Scientist: The target is a bacterial four helix bundle protein: MEYSKLEVWIEARKLVNLLYDSSKLFPKEELFGLTNQMRRAAISIPSNIAEGCGRQTSKDTIHFLHISRGSLYELETQFYLALDQKYIDENTFNIVLAQIQTCKKLLNGFINYYKKLI

The starting nanobody is: EVQLLESGGGEVQPGGSLRLSCAASGFTDSRGLMSWYRQAPGKQREWVSYITSSGTTNYAESVKGRFTISRDNAKNTLYLQMSSLRAEDTAVYYCAKVVYRIDSDGTPYPTSVWGQGTLVTVKP

Structure prediction before any mutation:
């Protein structure tokens, strides 16, 4: 299956776009701080899903999916930090949190799929 | 002072279609998330759909494939095309937009503004 048709990758891509939309509005002093860190974590999520799909063994695939999951938790933490600084409003935060939970569910399901192939 | 006004609600038969509009007036900015929410009688307000300023959309699972969100940034207007309507879609529908305000220190901060809602009733 082409990775660009996987639900987990599609929803992760939407999360990246939601993050970029939200972070355009962060203060300029964060450009090389929180803004940069969150954008790197966000990009890593779909990137590692796609890289895992390019690997030869299920064990290698799972390794990259775990990296993706780690980045998802990192981004989640960073959204809480952005909320604490009032860089995003509570309604936007709740939308992002729901998207992160969707990505967690799909990513865990995808990891379990590959674990059953070993 | 940004104000949001929803329109297009009404009564519709099951399986029918409606198109909701949300017009923003006042000081407005094309940046910021726009969203639809709904609240059925006796229930909590629930998220329905969002659209980013760049056009990325998402939907609650209960409406995927039946509802389409869109925005016209030039008119600062949000739309919700609803099709295959069901009894459980009966609710007051609200639009929301992220806007920027300046605090007393001159620091910009985001906040959401809400419309007053438009009633959608799906009846036999």
């Amino acid at each position: 299956m082409e990775y660009s048709k996987l639900e987990v990758w599609i929803e992760a891509r939407k999360l990246v776009n939601l993050l970029y939309d939200s972070s355009k509005l962060f203060p300029k002093e964060e450009l090389f701080g929180l803004t940069n860190q969150m954008r790197r974590a966000a990009i890593s999520i779909p990137s590692n899903i796609a890289e895992g799909c390019g690997r030869q063994t299920s064990k290698d695939t799972i390794h990259f999916l775990h990296i993706s999951r780690g980045s998802l938790y990192e981004l989640e933490t960073q959204f809480y930090l952005a909320l604490d600084q009032k860089y995003i409003d509570e309604n936007t935060f709740n939308i992002v949190l729901a998207q992160i939970q969707t990505c967690k569910k799909l990513l865990n399901g995808f990891i379990n799929y590959y674990k059953k192939l070993i | 002072e940004v104000q949001l006004l929803e329109s297009g609600g009404g009564e519709v038969q099951p399986g029918g279609s409606l198109r909701l509009s949300c017009a923003a007036s006042g000081f407005t900015d094309s940046r910021g998330l726009m969203s639809w929410y709904r609240q059925a009688p006796g229930k909590q307000r629930e998220w329905v759909s969002y659209i980013t300023s760049s056009g990325t959309t998402n939907y609650a699972e209960s409406v995927k494939g039946r509802f389409t969100i869109s925005r016209d940034n030039a008119k600062n207007t949000l739309y919700l095309q609803m099709s295959s309507l069901r009894a459980e879609d009966t609710a007051v529908y609200y639009c929301a937009k992220v806007v920027y305000r300046i605090d007393s220190d001159g620091t910009p901060y985001p906040t959401s503004v809400w419309g007053q809602g438009t009633l959608v009733t799906v009846k036999p």

The structures and binding effects described here, however plausible, are computed rather than measured.

Numbering each chain sequentially, what happens with the binder substitutions T52K, S53K and N58Y in CDR2, plus T111S in CDR3?

Colleague: Predicted binding is greatly reduced. K52 forms a salt bridge with target D21, but K53 loses serine's hydrogen bonds to that residue. Y58 trades hydrogen bonds with target E11 and Q99 for packing and a bond to the target's K14 backbone, while S111 stays peripheral. The pose shifts, and no single substitution can be blamed.

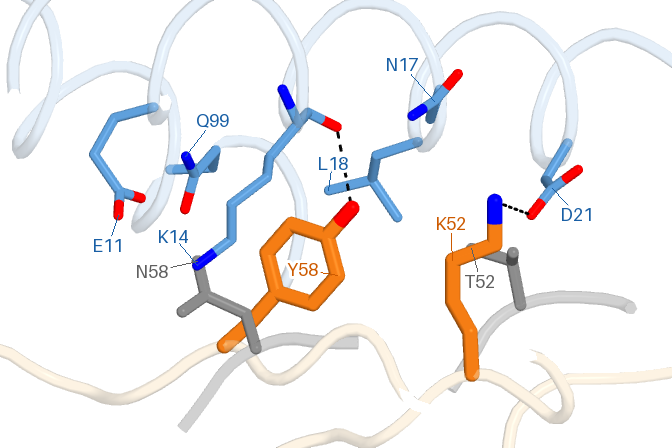
N58Y and T52K near target E11, K14, D21 and Q99, with old side chains gray, new ones orange and target residues blue. Dashes in these pictures mark polar contacts in a single prediction; the text goes by what most predictions agree on, which may be fewer bonds.

Scientist: What about Y100V in CDR3?

Colleague: It comes out ahead in the prediction and becomes the parent. Tyrosine rests against target L25, whereas valine only grazes it, and binder N58 loses its hydrogen bond to target E11. These contacts don't explain the gain.

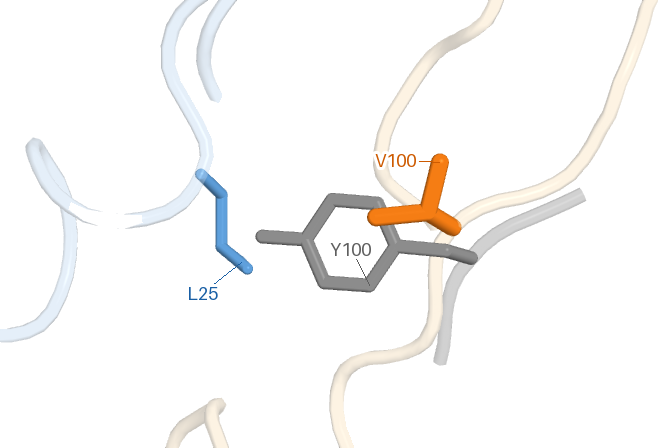
Y100V beside target L25.

Scientist: And T56S in CDR2?

Colleague: Computed binding goes up, so S56 joins V100 in the parent. Serine keeps the hydrogen bond and packing with target N17 but no longer lies against target K14. The hydroxyl appears sufficient there, though the reason for improvement is unclear.

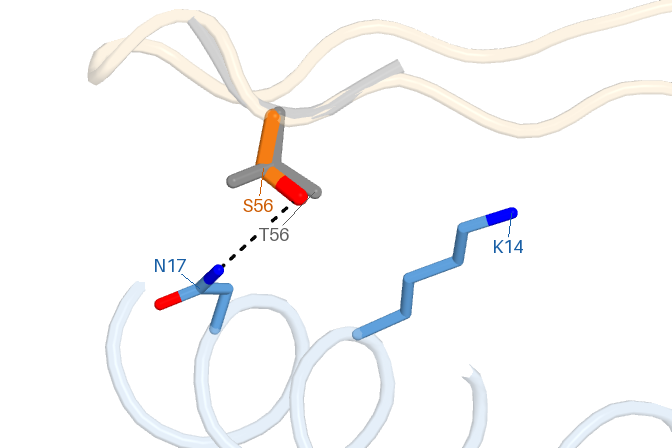
T56S with target K14 and N17.

Scientist: How does a trial combining S35A, Y50H, S53E and S112A, across all three CDRs, fare?

Colleague: It ranks far lower, with no reliable pose. In the parent, S35 is marginal, Y50 covers target L18 and I95, and S53 and S112 hydrogen-bond to target D21 and D89, respectively. Glutamate might repel D21, and alanine has no hydroxyl for D89, but these effects aren't separated.

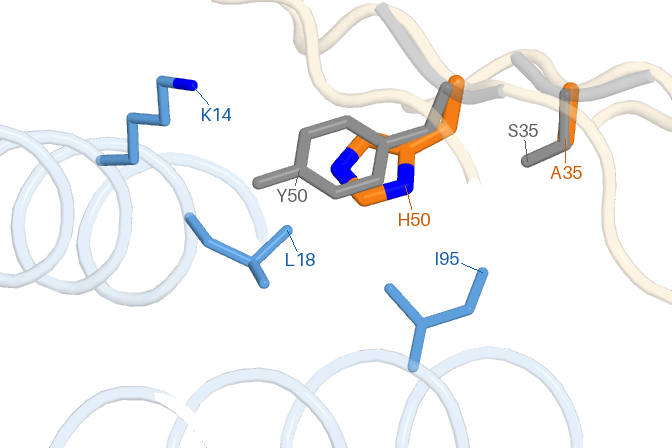
Y50H and S35A laid onto the parent's pose, near target K14, L18 and I95.

Scientist: What does S53K do alone?

Colleague: Computed binding drops sharply. Both the backbone and side-chain hydrogen bonds to target D21 disappear, as does binder L33's packing against target L18. Opposite charges might seem attractive, but this site probably needs a short side chain that can bond at close range.

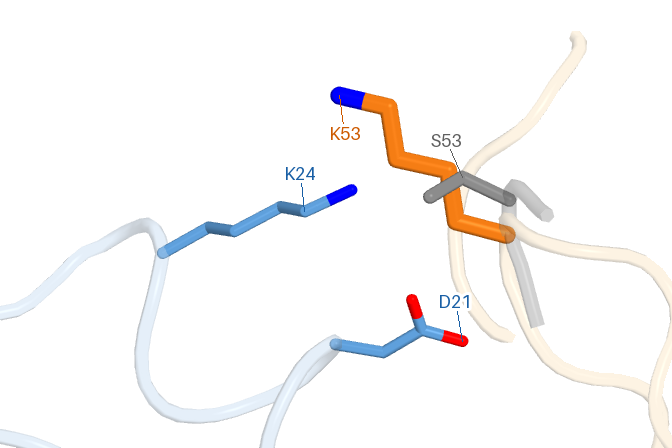
S53K with target D21 and K24.

Scientist: And P110Y in CDR3?

Colleague: The predicted effect is strongly negative. Tyrosine keeps proline's contacts with target Y87 and I88 and adds hydrogen bonds to the target backbone at S22 and L25. However, binder R31, S56 and N58 lose hydrogen bonds, suggesting that fitting the large ring disturbs the interface elsewhere.

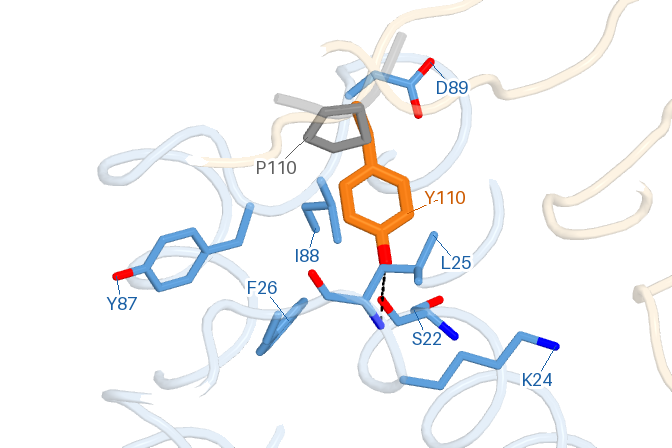
P110Y among target S22, L25, Y87 and I88.

Scientist: What follows from L33K in CDR1?

Colleague: It falls far behind in the prediction, and its placement is uncertain. The parent's leucine sits against target L18 while its backbone bonds to target D21. A charged lysine is probably costly beside that hydrophobic surface.

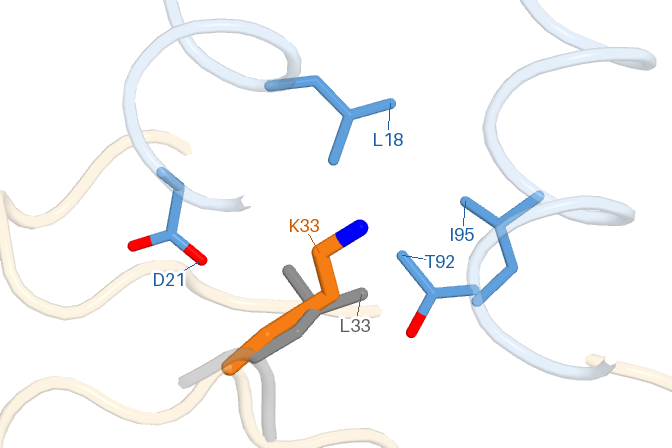
L33K laid onto the parent's pose, near target L18, D21 and I95.

Scientist: Suppose the CDRs take R31K, S54Y, S56I and S112K together?

Colleague: Predicted binding is much reduced, and no dependable pose emerges. The parent's S54 only brushes target D21, but R31, S56 and S112 hydrogen-bond to the target's K24 backbone, N17 and D89, respectively. Replacing small serines with bulky residues may break bonds and crowd the interface.

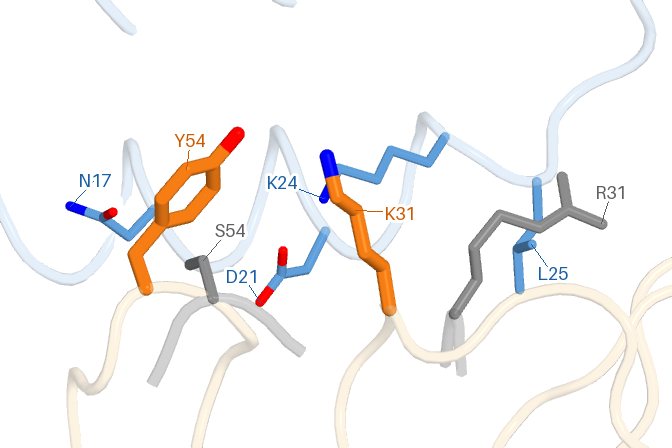
S54Y and R31K near target N17, D21, K24 and L25.

Scientist: How about R31H and G32A in CDR1, with T111A and S112I in CDR3?

Colleague: That combination ranks far below the parent. H31 loses arginine's bond to the target's K24 backbone and its packing against target L25, while A32 and A111 make little or no contact. I112 still touches target N91, but its side chain cannot hydrogen-bond to target D89. Either loss could contribute.

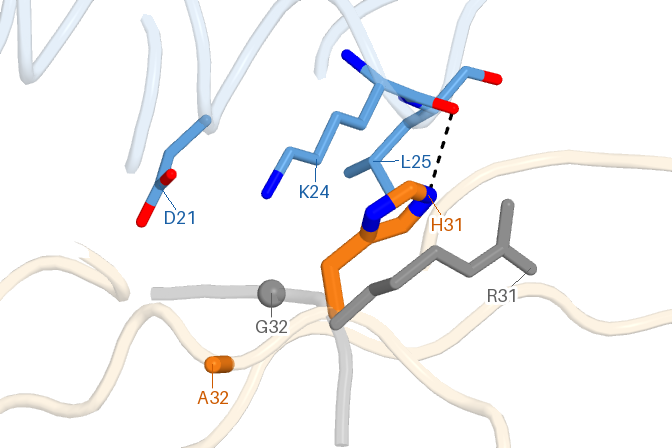
R31H and G32A beside target D21, K24 and L25.

Scientist: What does T57E in CDR2 do?

Colleague: Predicted binding is essentially unchanged, so the parent stays. Threonine and glutamate alike scarcely reach target K14, and the added charge forms no salt bridge.

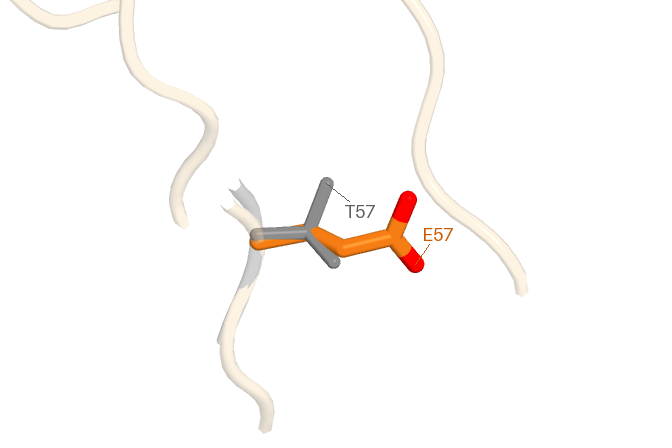
T57E, with no target residue close enough to draw.

Scientist: And T57V?

Colleague: It ranks about level and isn't kept. Valine also just skims target K14, suggesting that this position is too peripheral for its chemistry to matter much.

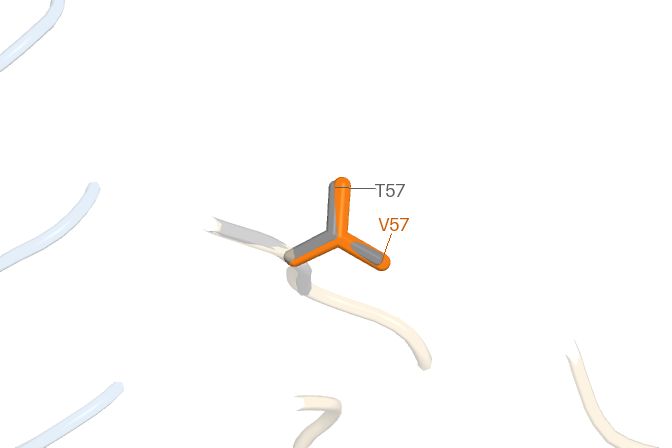
T57V, with no target residue within drawing range.

Scientist: What happens next door with S56H?

Colleague: Computed binding holds about steady, and the parent keeps serine. Histidine lies against target N17 without the hydrogen bond, while binder S54 gains one to target K24. The N17 bond therefore seems dispensable or replaceable.

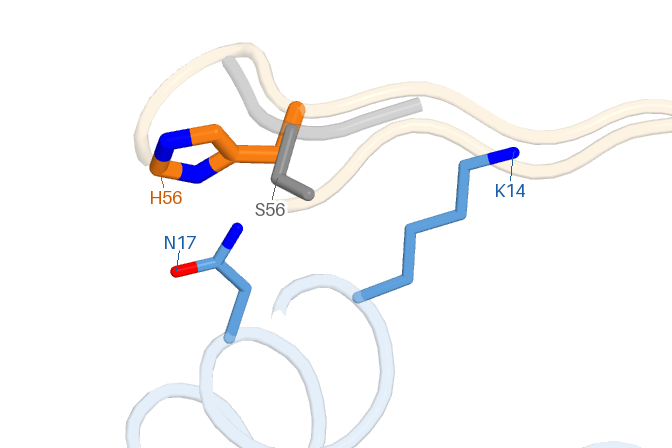
S56H with target K14 and N17.

Scientist: How do the CDR substitutions R31S, Y50W, T57A and P110V compare with the parent?

Colleague: The predicted effect is roughly neutral, and none is carried forward. S31 loses arginine's hold on target K24 and L25, while A57's backbone bonds to target K14. W50 still covers target L18 and I95, and V110 meets target L25 as well as Y87 and I88. Hydrophobic packing survives, though gains may be masking losses.

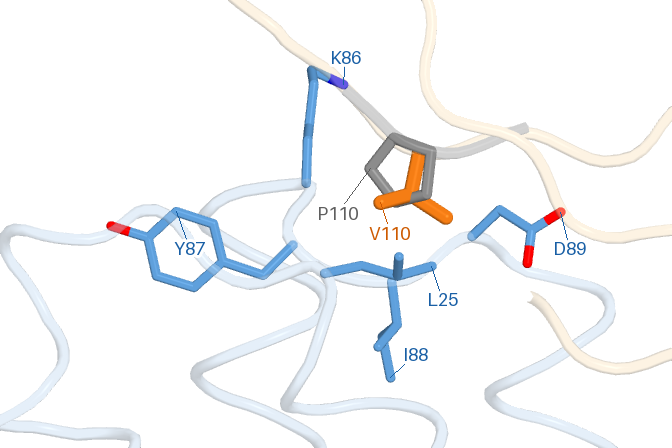
P110V among target L25, Y87 and I88.

Scientist: What does S112I in CDR3 do on its own?

Colleague: Computed binding goes down steeply, leaving no trustworthy pose. The parent's serine bonds to target D89 and rests against target N91, so the bulkier, nonpolar isoleucine probably suits this polar site poorly.

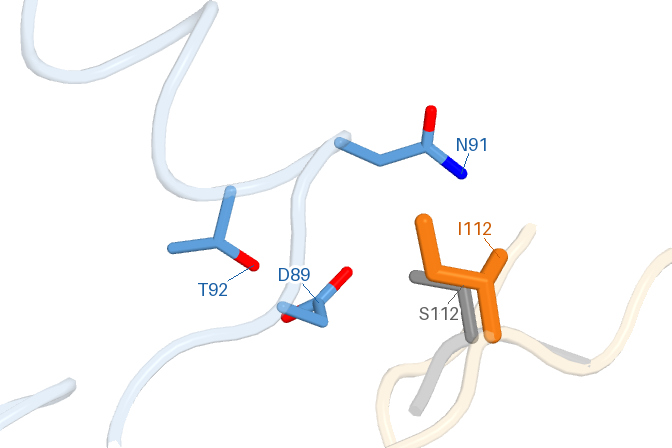
S112I laid onto the parent's pose, near target D89, N91 and T92.

Scientist: And G32N in CDR1, with V98P, I102T and S112T in CDR3?

Colleague: Predicted binding is improved, making this the parent. Where glycine hardly makes contact, N32 packs against target D21 and bonds to its backbone. P98 settles against target L25, which valine only grazes, while position 102 still has no stable contact. T112 is branched like isoleucine but keeps a hydroxyl, preserving the bond to target D89 and adding one to target N91. Binder R31 and L33 lose some packing, and no substitution can be credited individually.

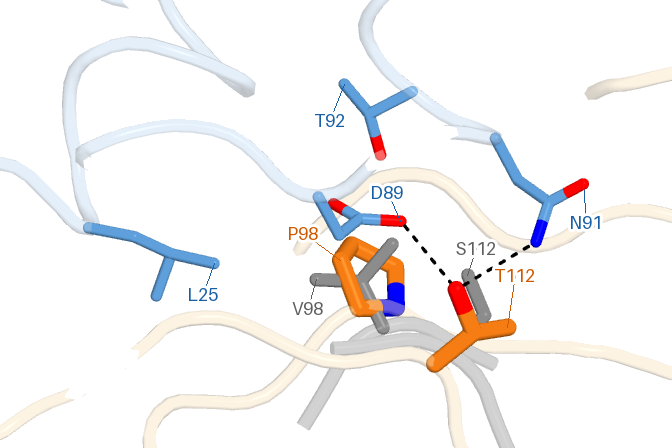
S112T and V98P near target L25, D89 and N91.

Scientist: Which design is best overall?

Colleague: The one carrying G32N, T56S, V98P, Y100V, I102T and S112T, whose predicted binding is far better than the start's: EVQLLESGGGEVQPGGSLRLSCAASGFTDSRNLMSWYRQAPGKQREWVSYITSSGSTNYAESVKGRFTISRDNAKNTLYLQMSSLRAEDTAVYYCAKPVVRTDSDGTPYPTTVWGQGTLVTVKP

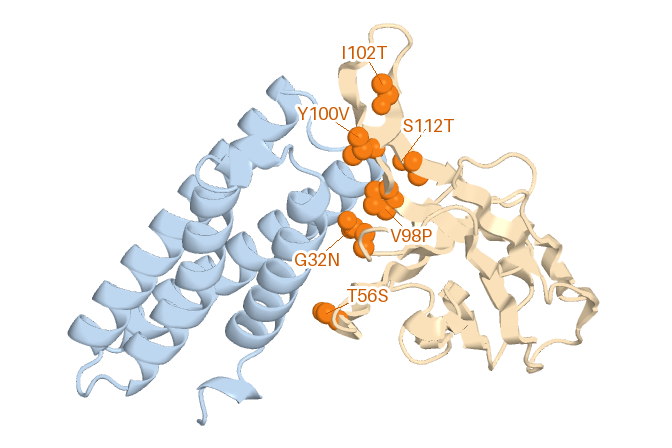
The final complex, with the target pale blue, the binder pale orange and side chains that differ from the start as orange spheres.

Scientist: What does this target want from a binder?

Colleague: The predictions favor small hydroxyl side chains facing its aspartates: binder S53 at target D21, and serine or threonine at binder 112 for target D89. Around target L18 and I95, they favor hydrophobic residues, namely binder L33, W47 and an aromatic at 50. Compact nonpolar residues at binder 98, 100 and 110 suit target L25 and the loop around Y87, while binder 57 is permissive. The predictions argue against lysine at binder 33 or 53, tyrosine at 110 and isoleucine at 112.